# An antibody Fv against a plant SKP1-like protein

Our target is an SKP1-like protein from green plants: MDEKVKLRSADGEIFEVDADVAFSSLTIKNMIEDTGASTPVPVPNVNSKVLSKIIEYCNYHVEQERKAGNADEQTKSQLETESKRWDKDYINVDQAVLYDLILAANFLNIKGLLDLCCQTVAEIIKGKTPEQIRQYFHIKNDFTPEEEEEVRKENQWAFE

Our starting Fv, with chains H: and L: each numbered sequentially, is: VH: QVQLVQSGAEVKKPGASVKVSCKASGYTFTKLPINWVRQAPRQGLEWMGMIIPAYGQTRYAQKFKDRVTMTRDTSTSTVYMELSSLRSEDTAVYYCARTSLALPIIGFDYWGQGTLVTVSS VL: DIVMTQTPLSLSVTPGQPASISCRSSESLDGSSEGRSLYWYLHKPGQPPQLLIYLTSVRASGVPDRFSGSGSGTDFTLKISRVEAEDVGVYYCMQSSLFTATFGGGTKVEIK

The predicted pose of the binder on its target:
Amino acid sequence: MDEKVKLRSADGEIFEVDADVAFSSLTIKNMIEDTGASTPVPVPNVNSKVLSKIIEYCNYHVEQERKAGNADEQTKSQLETESKRWDKDYINVDQAVLYDLILAANFLNIKGLLDLCCQTVAEIIKGKTPEQIRQYFHIKNDFTPEEEEEVRKENQWAFE
Amino acid sequence: QVQLVQSGAEVKKPGASVKVSCKASGYTFTKLPINWVRQAPRQGLEWMGMIIPAYGQTRYAQKFKDRVTMTRDTSTSTVYMELSSLRSEDTAVYYCARTSLALPIIGFDYWGQGTLVTVSS
Amino acid sequence: DIVMTQTPLSLSVTPGQPASISCRSSESLDGSSEGRSLYWYLHKPGQPPQLLIYLTSVRASGVPDRFSGSGSGTDFTLKISRVEAEDVGVYYCMQSSLFTATFGGGTKVEIK
């Protein structure tokens, strides 16, 4: 049965997803099992931009698992190659988005996404000299007062 | 300027609980984990656990798992560490420390001033 | 939990001479989905710990180039090419994953 579940982001946007897509998150699955899904399931502290990105990941991988269910080994191997390529493009994001995904994937208990994020962090630093690593993190660490205020405004919803 | 300011020293009897606060300022409080580290007299540094303020999620070192609780109040940008069933061995300076940046692989860049907890009968 | 073992427990060093501190982890820190990394801290009396090295070999901001870190797998080393009086304190290695951490037992560095 293709049941739909509504998810409410921290900033109030509603996302409708298949039940098995929602169940990719053990946190969301537990909420649904405890309280039902007759009203939108709140996803606290995850804004609509991050939640949309997470749903994209879950949708894709649920579909890949559906395709692999009864497939032969050659087809399973092809699907795995496609998924690795898709994951690479999916996680090609700036550091701020990557960090938001790490936190949300951990909270939502989405192991595949968290593993992808961790691998990506390792790849970001791989092959860099100490100076390159220092420059990369220094750029991301040194918010000006204006940049700090902009970040604060973007995350105002998290403070309720 | 990033700052972590901890609550003052505490004296407790064995079997009691202590709750130490750590107020953060100068950055986006919810984005970066806060860790708790202690040092008993003549002992090394000991990581106790951490909390992610945005979600309230925690991870505890196995040694403290049954006795420690970490919480946060996002409206005051404050985290709390509560240690229960205190023993004399829990006499230590307790530090809060921020994970640097969005990538915890940089370590702990800002530390609180420390809070001395003395457990004495 | 990963165990971090430091040697030696203490060093007494003549100013200007090199010092070397070893750290061994109970499990490899290399390239896993756990994202484990190695750090070095200096803890001076009356101050919070100070980050010296992260990612095994990257000096933190303001750390002099006489400090260097190296290693991989389970074996890691902090070297001080010329120990100065201001370097006195207890040095700790630390490993962390994204969400957990463990300190080594510490190495006290003193000036002769």

Every structure and binding effect here is a computational prediction, not a measurement.

## The CDR-H2 contacts

We begin with lysine in place of H:Arg59. In silico, this mutant's affinity is on par with that of the starting design, which remains our incumbent. The arginine hydrogen-bonds to the target's Asn106, whereas the lysine finds no lasting partner and the pose shifts. That bond seems dispensable, at least with another long, positive side chain standing in.

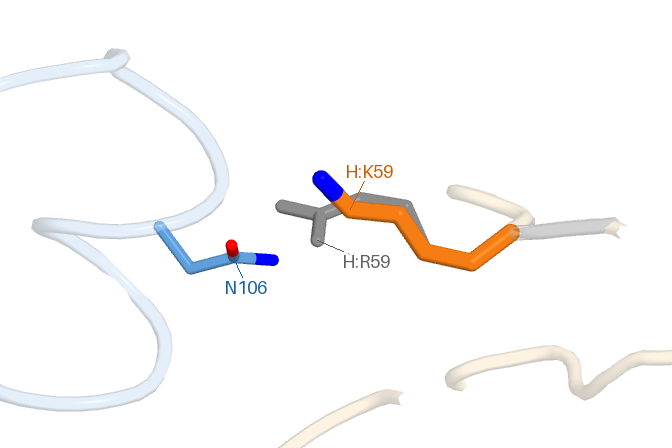
Lysine in place of H:Arg59 near target Asn106, with the old binder laid onto the new pose, the old side chain gray, the new orange and the target blue. In every panel, a dashed line is a polar contact in that particular model; a bond that most other predictions lack is treated as absent in the text.

Now take valine in place of H:Tyr55. Put simply, the swap is predicted to make this binder stick less tightly. The tyrosine hydrogen-bonds to the backbone of target Asn45 and lies against that residue, Val46, Leu103, Ala104 and Phe107. The mutant cannot be placed reliably, but valine is presumably too small to span this patch.

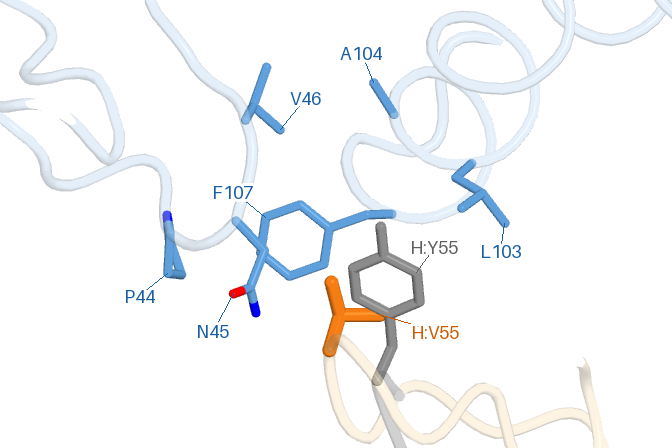
Valine in place of H:Tyr55, with target Asn45, Val46, Leu103 and Phe107.

With isoleucine in place of H:Tyr55, the binder is expected to bind less tightly. Again the pose is uncertain. One more carbon is no remedy, which suggests that the patch suits tyrosine's broad ring, its hydroxyl, or both.

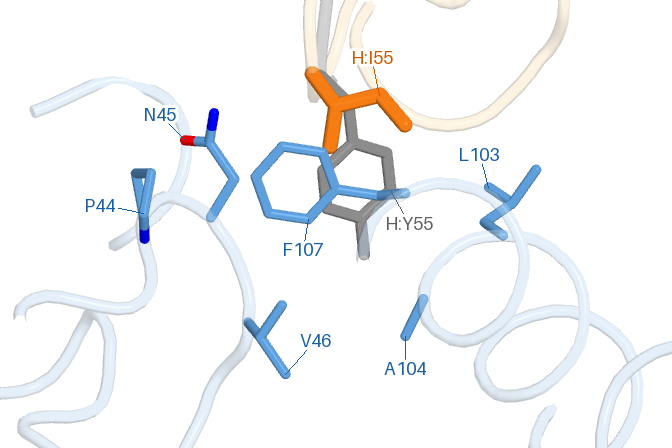
Isoleucine in place of H:Tyr55, laid onto the earlier pose beside target Asn45, Leu103 and Phe107.

## The CDR-H3 loop

Upon putting lysine in place of H:Ser100, the modelled complex forms about as readily. Neither residue keeps hold of the target. The pose shifts and L:Leu98 meets target Ile102, but the incumbent stays.

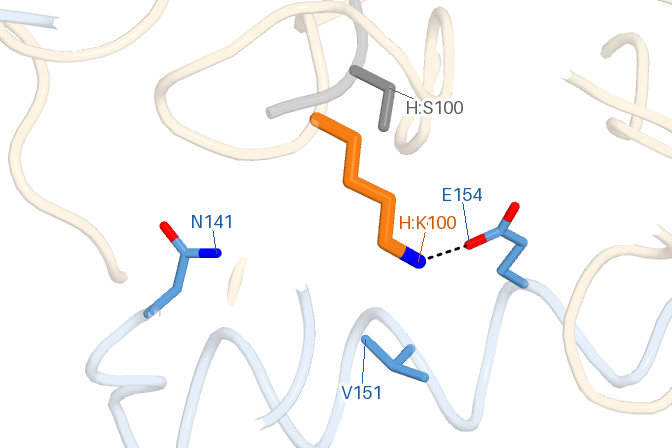
Lysine in place of H:Ser100, with target Asn141, Val151 and Glu154.

Next comes leucine in place of H:Pro104. Relative to the incumbent, it strengthens the predicted association, so we carry it forward. Proline only grazes Tyr99, on a target helix, while leucine rests against it. As the pose adjusts, H:Leu103 gains target Leu98 and Tyr99, and H:Gln57 settles against target Asn106.

There are costs: H:Lys31 loses its salt bridge to target Asp100, H:Leu32 leaves Tyr99, and H:Ile105 leaves target Val121. Fuller hydrophobic packing by CDR-H3 plausibly outweighs them.

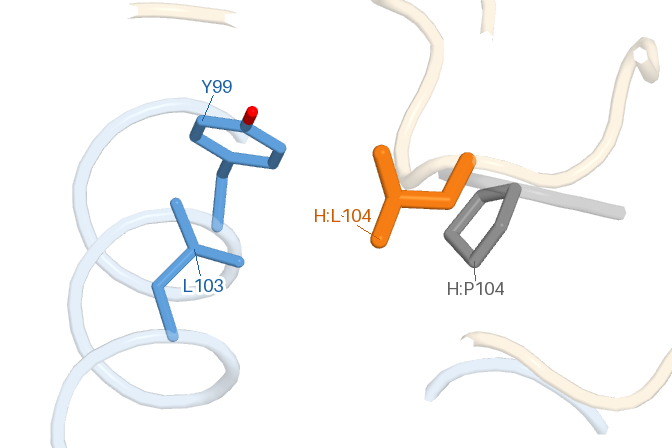
Leucine in place of H:Pro104, with target Tyr99 and Leu103.

Following a swap to glycine in place of H:Ala102, the target should, by prediction, be bound better, and this mutant becomes the incumbent. Alanine sits against target Phe137, which glycine hardly reaches. Yet in the shifted pose H:Ile105 regains target Val121 and H:Ile106 meets Phe137. Glycine's small size or flexibility may let its neighbours seat themselves.

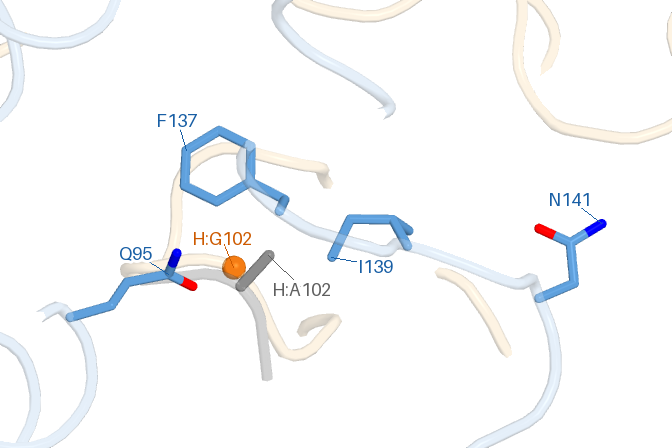
Glycine in place of H:Ala102, with target Gln95, Phe137, Ile139 and Asn141.

What about asparagine in place of H:Gly102? In silico, affinity declines, and we keep glycine. Asparagine leans on target Phe137 and hydrogen-bonds to its backbone, but the pose moves and L:Phe99 loses target Leu114. Notice that both alanine and asparagine touch more than glycine and fare worse, so this position may serve best by making room.

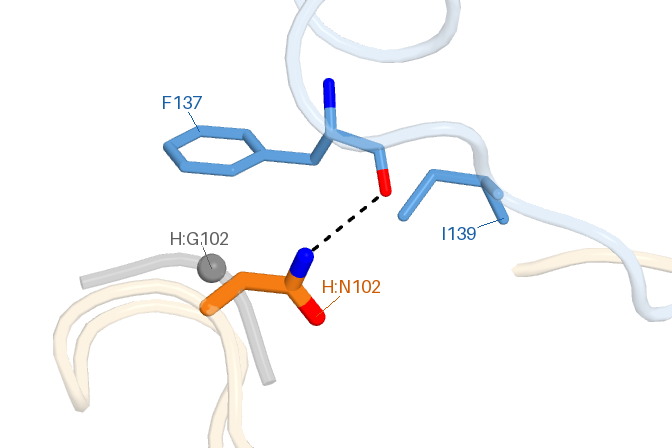
Asparagine in place of H:Gly102, with target Phe137 and Ile139.

## The CDR-H1 side

Consider serine in place of H:Thr28. Put simply, the modelled binder sticks much as before. Neither side chain steadily engages the target, so the missing methyl probably has little to do there.

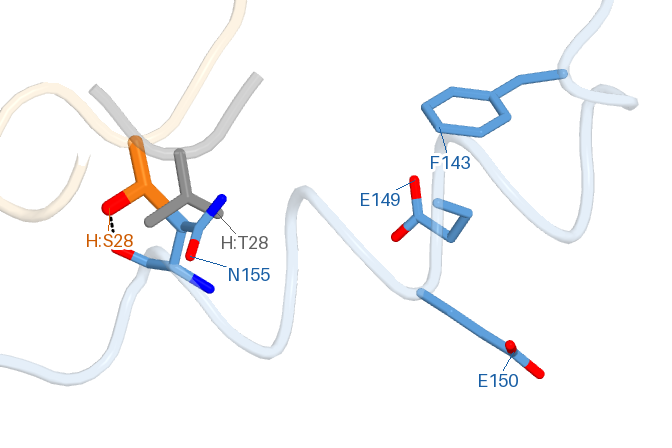
Serine in place of H:Thr28, with target Phe143, Glu149, Glu150 and Asn155.

With valine in place of H:Thr28, the binder is expected to bind about as tightly. Trading the hydroxyl for a methyl brings only a glancing touch on target Asn155. Threonine stays.

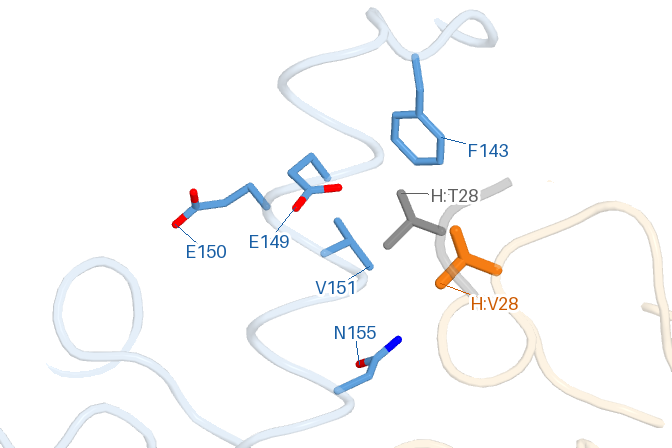
Valine in place of H:Thr28, with target Phe143, Val151 and Asn155.

## Across the heavy-chain loops

Upon putting glycine in place of H:Ile106, in CDR-H3, the complex is predicted to form far less readily. Isoleucine presses against target Phe137 and Ile139, and glycine holds neither. The change also spreads along the loop: H:Leu103 trades target Val121 and Phe137 for Ile102, and H:Leu104 trades target Tyr99 for Val121. H:Tyr55 gains a hydrogen bond to the target's Asn45 backbone, evidently too little to compensate. The isoleucine likely helps anchor the whole loop.

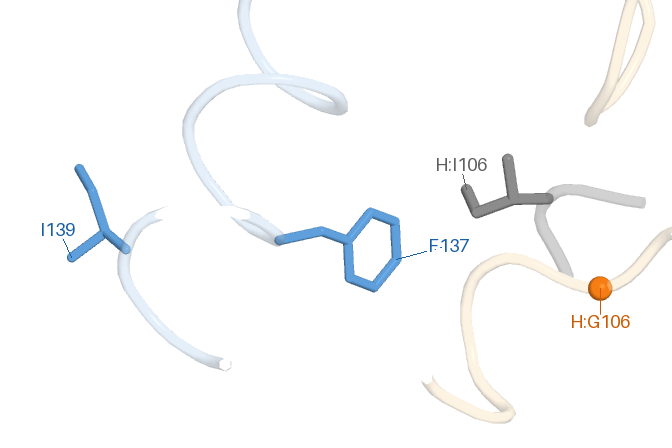
Glycine in place of H:Ile106, with target Phe137 and Ile139.

Over in CDR-H2, we have isoleucine in place of H:Ala54. Relative to the incumbent, it strengthens the computed association, and we adopt it. Both residues hydrogen-bond through their backbone to Asn45, in a target loop. The pose shifts, but the contacts do not explain the gain.

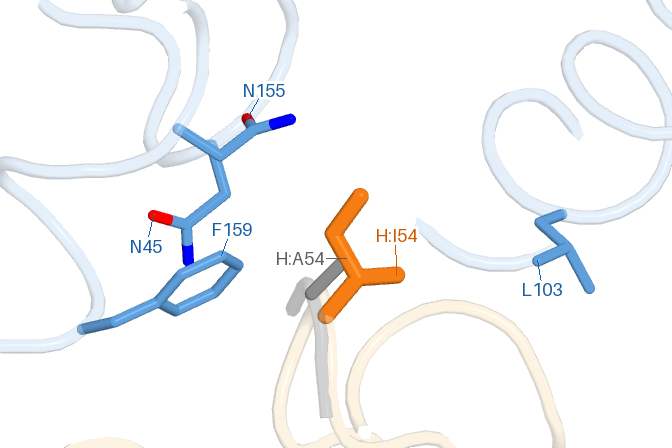
Isoleucine in place of H:Ala54, with target Asn45, Leu103, Asn155 and Phe159.

Following a swap to phenylalanine in place of H:Lys31, in CDR-H1, the target is predicted to be bound far worse. In the incumbent, this lysine makes a backbone hydrogen bond to target Tyr99 and once again pairs with Asp100. No trustworthy pose emerges for the mutant, so we can only infer that a bulky, uncharged ring is a poor neighbour for that acid.

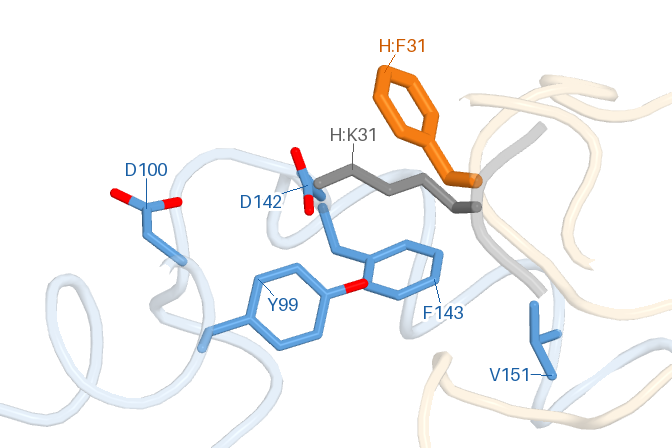
Phenylalanine in place of H:Lys31, with target Tyr99, Asp100 and Asp142.

## The target helix from Tyr99 to Asn106

Turn to CDR-L3, with tryptophan in place of L:Phe99. In silico, affinity is on par with the incumbent's, so phenylalanine remains. Both rings cover target Ile102, Asn106 and Leu114. Tryptophan adds target Leu103, while the shifted pose parts H:Leu101 from target Asn141. Gain and loss may simply cancel.

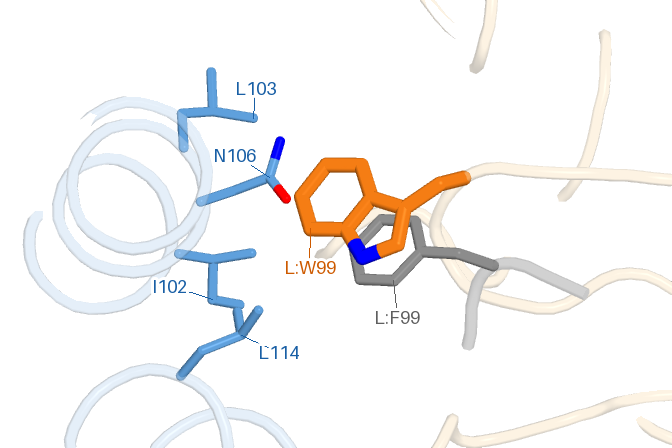
Tryptophan in place of L:Phe99, with target Ile102, Leu103, Asn106 and Leu114.

Now take aspartate in place of H:Leu103, in CDR-H3. Put simply, the binder is predicted to stick far less tightly. Leucine nestles among target Leu98, Tyr99, Val121 and Phe137, whereas aspartate merely brushes Tyr99. H:Leu101 also loses target Asn141, H:Ile105 loses Val121, and H:Ile106 slips from Phe137 to target Ile139. Burying a charge among greasy side chains is costly, which probably unsettles the loop.

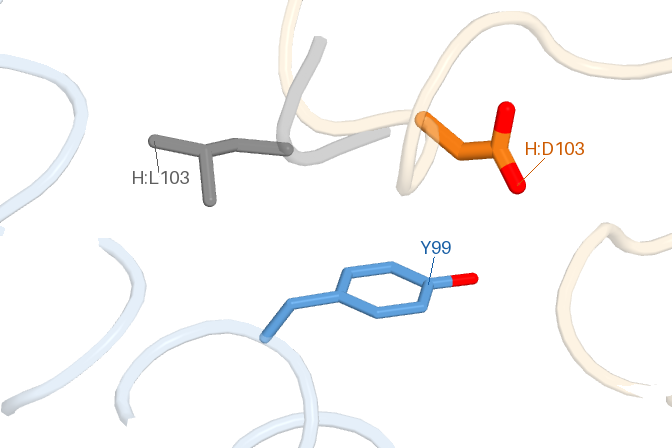
Aspartate in place of H:Leu103 near target Tyr99, with the old binder laid onto the new pose.

With glycine in place of H:Arg59, in CDR-H2, the binder is expected to bind far less tightly. The hydrogen bond to target Asn106 disappears, but remember that lysine loses it too, in the starting design, with little effect. The contacts alone therefore don't explain this drop. Length or positive charge may matter, or glycine may loosen the backbone.

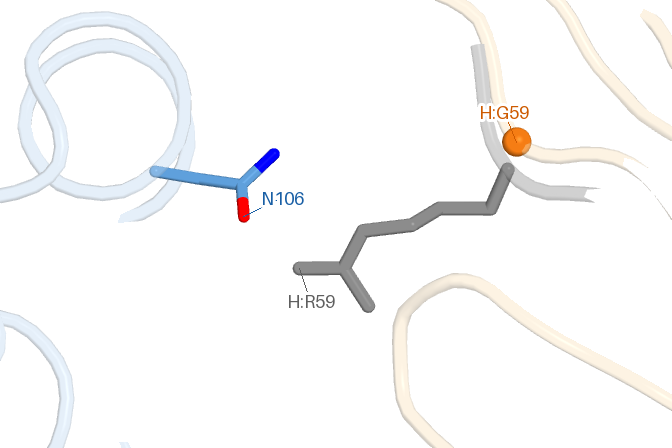
Glycine in place of H:Arg59, with target Asn106.

## The whole interface

Our best design carries isoleucine in place of H:Ala54, glycine in place of H:Ala102 and leucine in place of H:Pro104. It is predicted to bind far better than the start, in a confidently modelled pose.

Its sequence is: VH: QVQLVQSGAEVKKPGASVKVSCKASGYTFTKLPINWVRQAPRQGLEWMGMIIPIYGQTRYAQKFKDRVTMTRDTSTSTVYMELSSLRSEDTAVYYCARTSLGLLIIGFDYWGQGTLVTVSS VL: DIVMTQTPLSLSVTPGQPASISCRSSESLDGSSEGRSLYWYLHKPGQPPQLLIYLTSVRASGVPDRFSGSGSGTDFTLKISRVEAEDVGVYYCMQSSLFTATFGGGTKVEIK

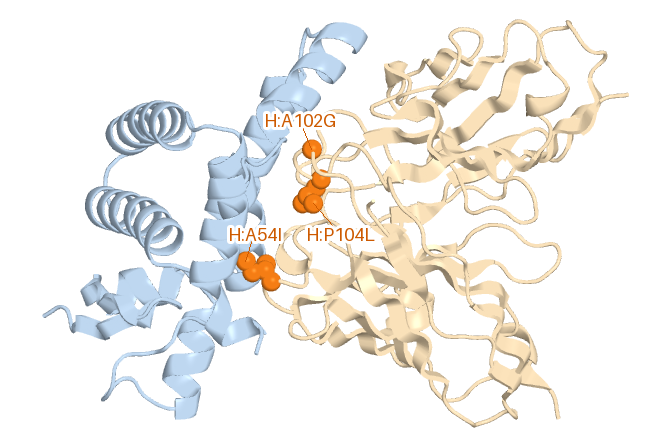
The final complex, with the target pale blue, the binder pale orange and the side chains that differ from the start as orange spheres.

So what does this target want? The predictions favor a hydrophobic CDR-H3 spread over its Tyr99, Val121 and Phe137, using H:Leu103, H:Leu104 and H:Ile106, with tiny H:Gly102 alongside. In CDR-H2 they favor H:Ile54, aromatic H:Tyr55 bridging the target's Asn45 loop and Phe107 helix, and a long, positive side chain at H:59. In CDR-H1 they favor positive H:Lys31 opposite target Asp100.

There is latitude at H:28 and H:100, and either phenylalanine or tryptophan serves at L:99. The predictions argue against an acid at H:103, glycine at H:59 or H:106, asparagine at H:102, phenylalanine at H:31, and a branched aliphatic side chain in place of H:Tyr55.